# Design review: a nanobody against a mycobacterial VOC family protein

The starting design is a nanobody (VHH) of 118 residues, modelled against a VOC family protein from Mycobacteriaceae. Structures and binding outcomes alike are computer predictions, and none has been measured.

Target sequence: MPPLTVLELYVSDLERSRRFYTCLGLTFTREQYGDRPVHYATLVDGDIILRLLPAGEGPPTRTRLGFALTSPGAVAETVGATRYSVKDRRGMLLTALDPDGNVVELTSLTDFERDFGRSASPDA

Starting nanobody: QVQLVETGGGLVQPGGSLKLSCAASGSSFTFSIMGWYRQAPGKQRELVATMTSLGVIDSEDSVKGRFTISRDNAKNTVYLQMNSLKPEDTAVYYCNAFRLGRTIEDYWGQGTQVTVSS

Numbering is sequential along each chain, not an antibody scheme. The nanobody sits across two target helices, one spanning E15 to C23 and the other A74 to V79. On the first, target R16 and R19 pair with binder D106, and target R18 with binder D58 and Y37. Binder I33, T52, F98 and L100 pack along this helix, with L100 also reaching target V79. Binder S32, S53 and L54 meet the second helix, while V56 rests on target G25 in a loop.

## The polar contacts

The first candidate, S53L/D106V, is expected to be a much weaker binder than the starting design, which is the current lead. Binder S53 hydrogen bonds to target T78, and D106 forms salt bridges with target R16 and R19. Neither hydrocarbon replacement can do that work, and the model finds no reliable pose.

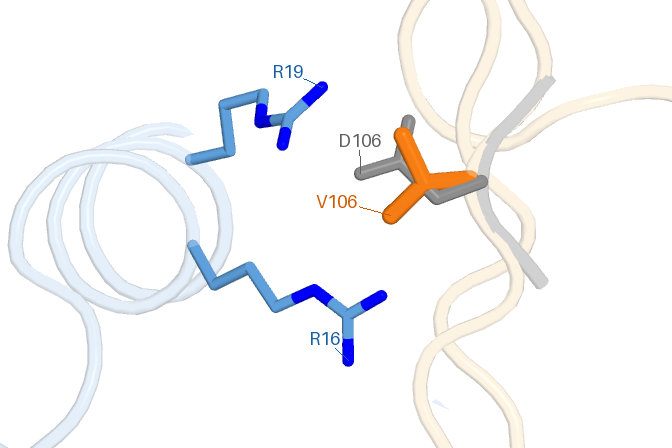
D106V near target R16 and R19, with the variant laid onto the earlier pose; in close-ups the old side chain is gray, the new one orange and target residues blue. Each close-up shows one of several predicted models, with close polar atoms joined by dashes; a bond that most other predictions lack is treated as absent in the text.

With S32K/D106H, predicted affinity falls sharply. Binder S32 hydrogen bonds to the backbone of target T78, a short-range contact that a long lysine may not reproduce. Histidine also removes the negative charge facing the arginines. Either could explain the uncertain placement.

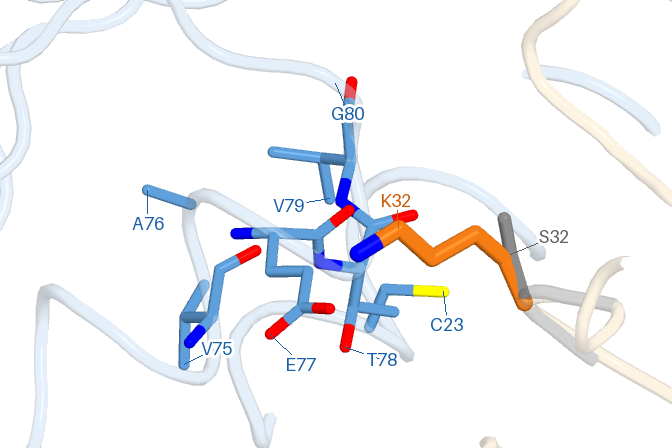
S32K near target C23 and V75 to G80, with the variant laid onto the earlier pose.

T52D/D58G is predicted to destabilize the complex severely, leaving no dependable pose. Binder T52 packs against target T22 and C23, where an aspartate would probably be costly to bury. Glycine removes the D58 side chain, which pairs with target R18 and hydrogen bonds to the backbone of target F28.

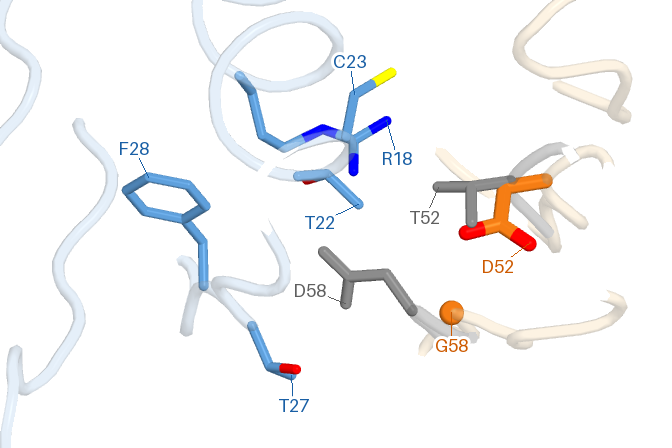
D58G and T52D with target R18, T22, C23, T27 and F28.

## The nonpolar surface and its rim

L54N/L100D is far inferior by the score. Binder L54 lies against target A74 and V75, and L100 against target F20, C23 and V79. No clear binding mode emerges, plausibly because these nonpolar patches offer an amide or a carboxylate little in exchange for shedding water.

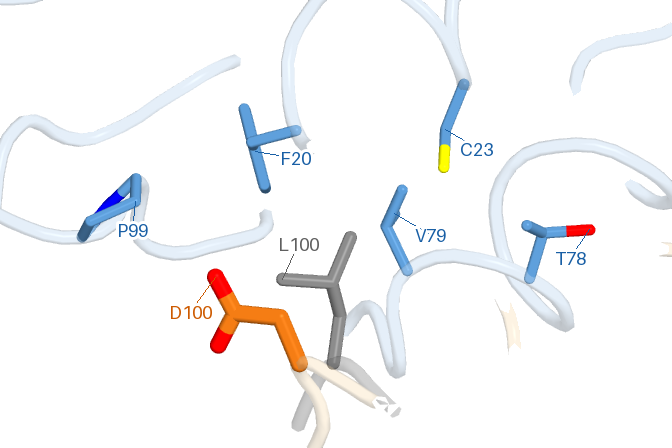
L100D with target F20, C23, T78, V79 and P99.

For S32F/I33F, predicted affinity drops steeply. The binder gives up the hydroxyl that bonds to the target T78 backbone, and I33, which packs on target R19 and C23, becomes a ring. Crowding is possible, but there is no trustworthy pose to confirm it.

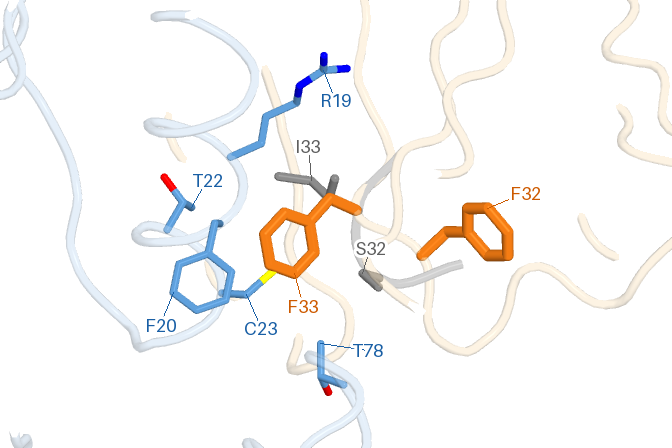
I33F and S32F near target R19, F20, T22, C23 and T78, with the variant laid onto the earlier pose.

S32D/S53P is expected to bind much more weakly. Both binder serines hydrogen bond to target T78 in the current lead. Aspartate normally cannot donate a hydrogen bond through its side chain, and proline lacks a hydroxyl and constrains the loop. Where this candidate sits is unresolved.

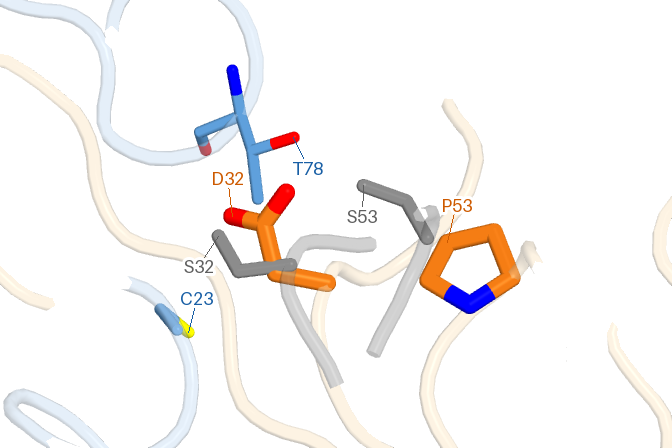
S32D and S53P with target C23 and T78.

L54M/V56L is predicted to destabilize the complex greatly. The binder side chains facing target A74, V75 and G25 remain nonpolar, yet the model cannot settle on a pose. Shape may matter, since methionine is more flexible and leucine branches farther out than valine, but the contacts do not explain so large an effect.

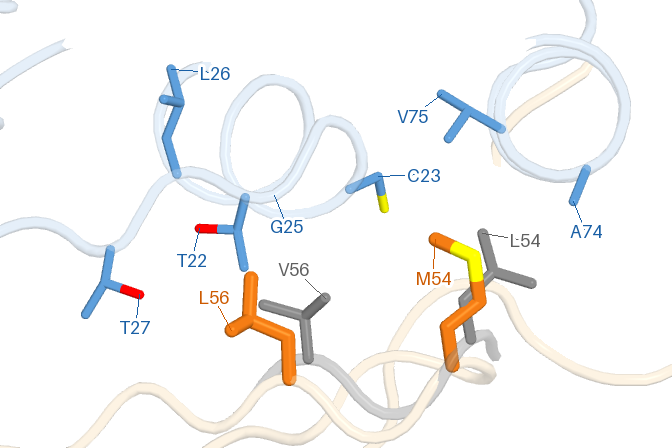
V56L and L54M with target T22, C23, G25 to T27, A74 and V75.

T52I/L100F scores far below the current lead and cannot be placed with confidence. Both changes add bulk beside target C23, which binder T52 and L100 already touch. This surface may have too little room for them, and isoleucine also removes a hydroxyl.

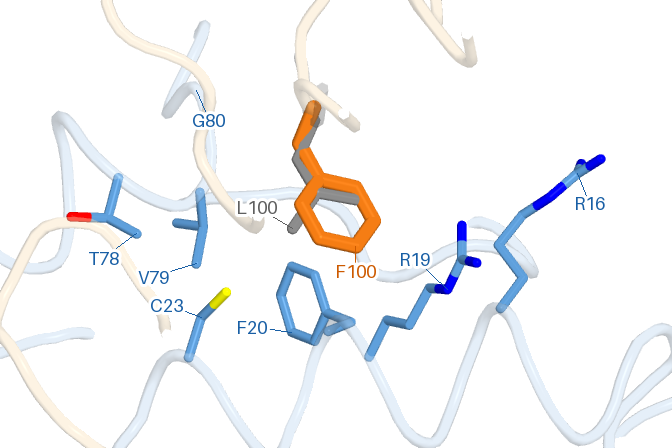
L100F with target R16, R19, F20, C23 and T78 to G80.

With V56T/L100I, predicted affinity rises. Binder T56 rests on target G25 as valine did, while I100 keeps target F20 and V79 but loses C23. Threonine preserves valine's shape and may suit a partly exposed rim, though no added contact accounts for the gain. Both changes carry forward in the new lead.

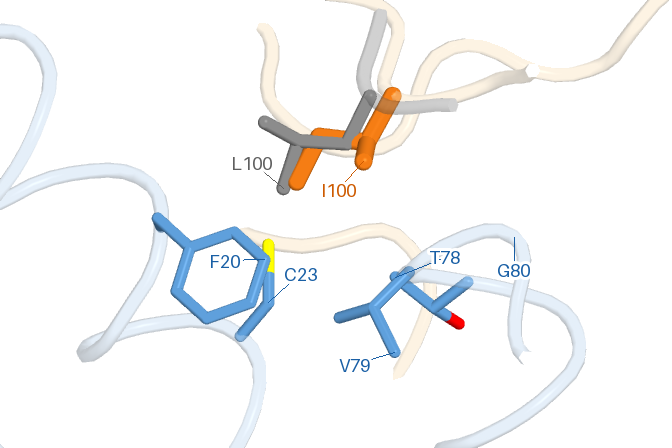
L100I with target F20, C23 and T78 to G80.

## CDR3 and the flanks of the site

I57L/D106N is expected to be a far weaker binder than this lead. Binder I57 only grazes target T27, whereas D106 holds a salt bridge with target R19. Asparagine keeps roughly the size of aspartate without its charge, so the lack of a credible pose suggests that charge matters, although I57L may contribute.

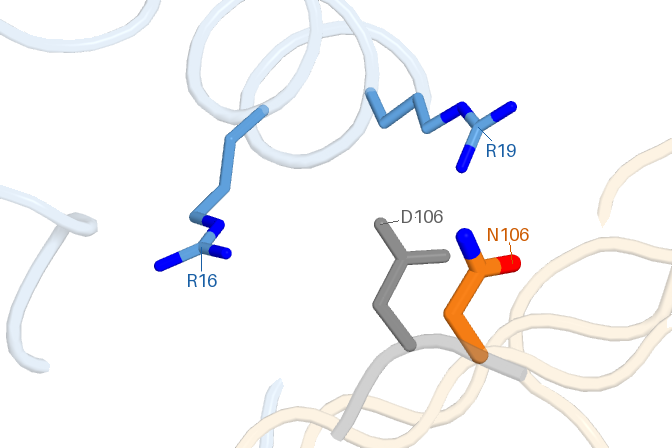
D106N with target R16 and R19.

T56E/I104D lowers predicted affinity. Binder E56 still touches target G25. Binder D104 keeps I104's packing on target R16 and adds a salt bridge to it, but loses target P99. Elsewhere, binder I100 regains target C23, while L47 leaves target R18 and D58 loses its bond to the target F28 backbone. The new ion pair apparently does not offset the losses.

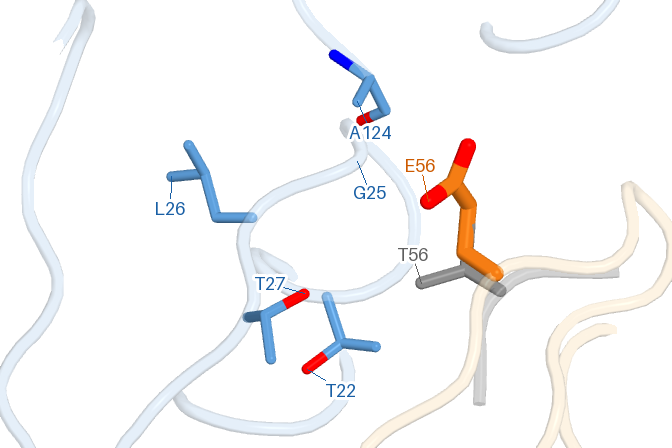
T56E with target T22, G25 to T27 and A124.

I33Y/I100V is inferior by the score. Binder Y33 hydrogen bonds to target R18 and packs on R19 and T22, but gives up the C23 contact of I33. The smaller V100 still reaches target F20 and V79. Binder Y37 gains a hydrogen bond to target R19 and F98 picks up target F20 and C23, while T52 loses target C23 and S53 loses target T78. The ring may be displacing CDR2.

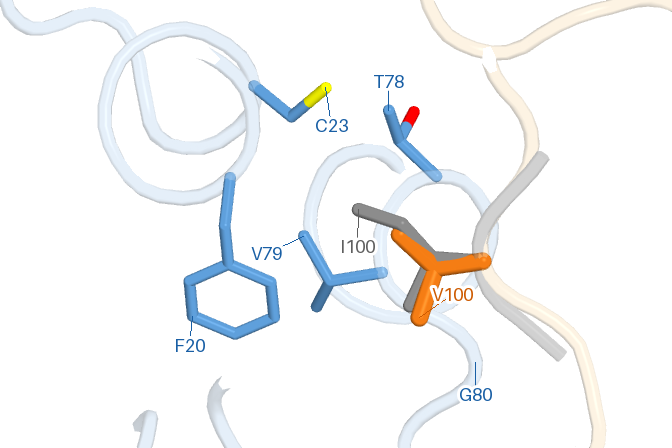
I100V with target F20, C23 and T78 to G80.

S32M/F98Y is predicted to destabilize the complex markedly, and no convincing pose remains. Methionine cannot supply the hydroxyl of binder S32 to the target T78 backbone. Tyrosine adds a hydroxyl to a ring that packs on target R16 and R19, possibly where space is short.

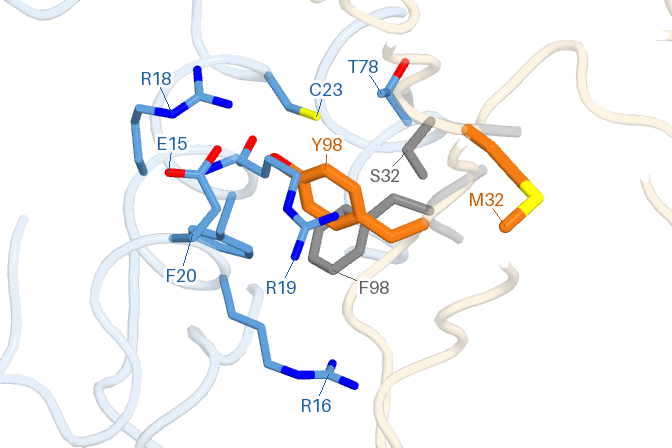
F98Y and S32M near target E15, R16, R18, R19, F20, C23 and T78, with the variant laid onto the earlier pose.

## CDR1 and CDR3 along the first helix

I33L/I100L is expected to be a stronger binder. Binder L33 keeps target R19 and C23 and adds T22, and the restored L100 touches target C23 as well as F20 and V79. Binder Y37 gains a hydrogen bond to target R19. Closer coverage of the helix is a plausible cause, and this candidate becomes the current lead.

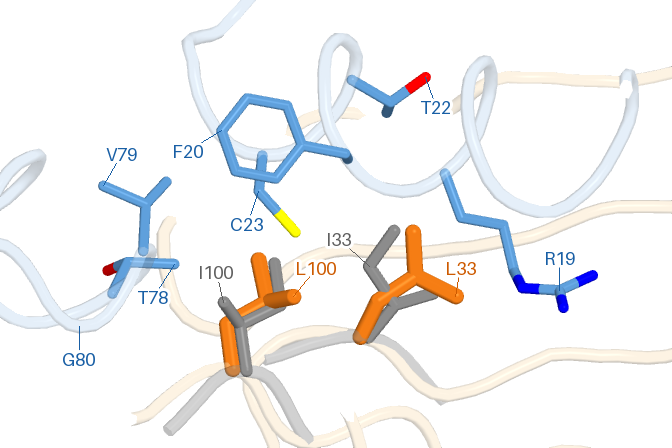
I100L and I33L with target R19, F20, T22, C23 and T78 to G80.

S28T/L100I is superior by the score. Binder position 28 has no lasting target contact as either residue, and I100 touches the same target F20, C23 and V79 as leucine. Binder F98 gains target C23, but the contacts otherwise explain little. Both changes are kept. Since swaps in either direction at position 100 accompany gains, neither isomer is established as preferable.

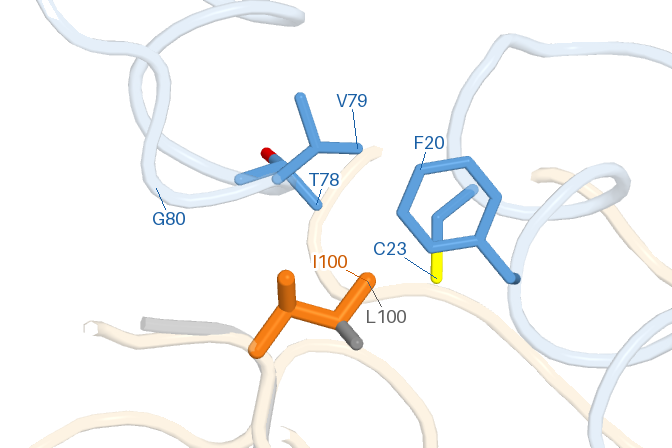
L100I with target F20, C23 and T78 to G80.

With F98I/D106A, predicted affinity falls heavily and the pose becomes indeterminate. Binder F98 spans target R19, F20 and C23 in the current lead, a breadth isoleucine is unlikely to match. Alanine cannot replace the salt bridges from D106 to target R16 and R19.

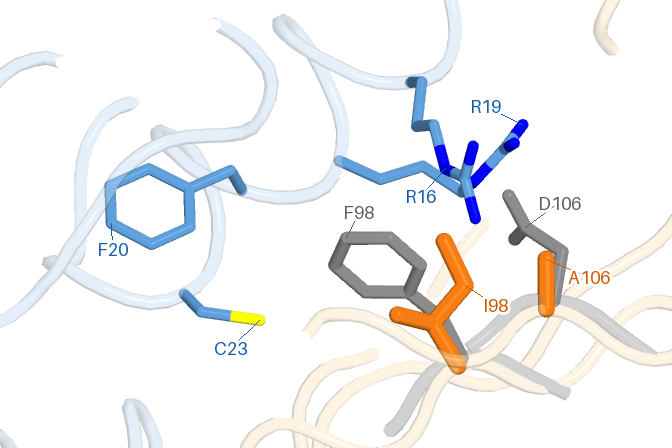
F98I and D106A near target R16, R19, F20 and C23, with the variant laid onto the earlier pose.

## The resulting complex

The best design overall carries S28T/I33L/V56T/L100I. It is predicted to bind far more strongly than the start, with moderate confidence in the modelled interface.

Final nanobody: QVQLVETGGGLVQPGGSLKLSCAASGSTFTFSLMGWYRQAPGKQRELVATMTSLGTIDSEDSVKGRFTISRDNAKNTVYLQMNSLKPEDTAVYYCNAFRIGRTIEDYWGQGTQVTVSS

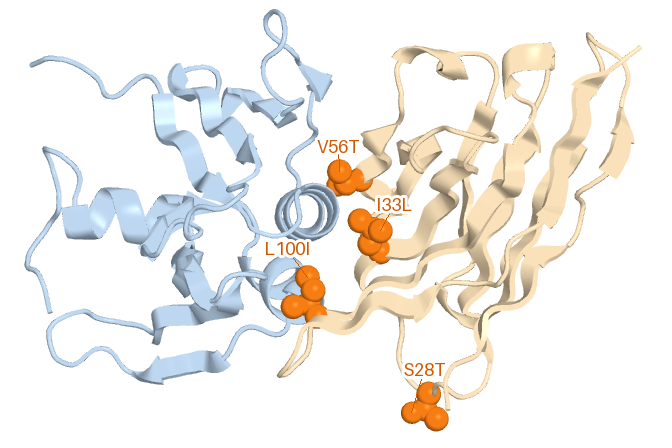
The final complex, with the target pale blue, the binder pale orange and side chains that differ from the start as orange spheres.

## What this target wants

Every candidate combines two changes, so preferences at single positions are inferences. The predictions favor acids facing the target's arginines: binder D106 for R16 and R19, and D58 for R18. Every candidate that replaces either is expected to bind much more weakly. Binder Y37 supports this area with hydrogen bonds to target E15, R18 and R19.

Around target F20, T22, C23 and V79, the predictions favor closely fitting, uncharged side chains on the binder: leucine at 33, threonine at 52, phenylalanine at 98, and isoleucine or leucine at 100. They also favor keeping binder L54 against target A74 and V75, and I104 against target R16 and P99. At the rim, they favor serines at binder 32 and 53 near target T78, although only S32 retains its hydrogen bond in the final design, and a compact residue such as threonine at 56 over target G25.

The predictions argue against acids at binder 52 or 100, rings at 33 or 100, and longer side chains at 32 or 56. The modelled gains all come with conservative changes that preserve the salt bridges and leave side-chain size nearly unchanged.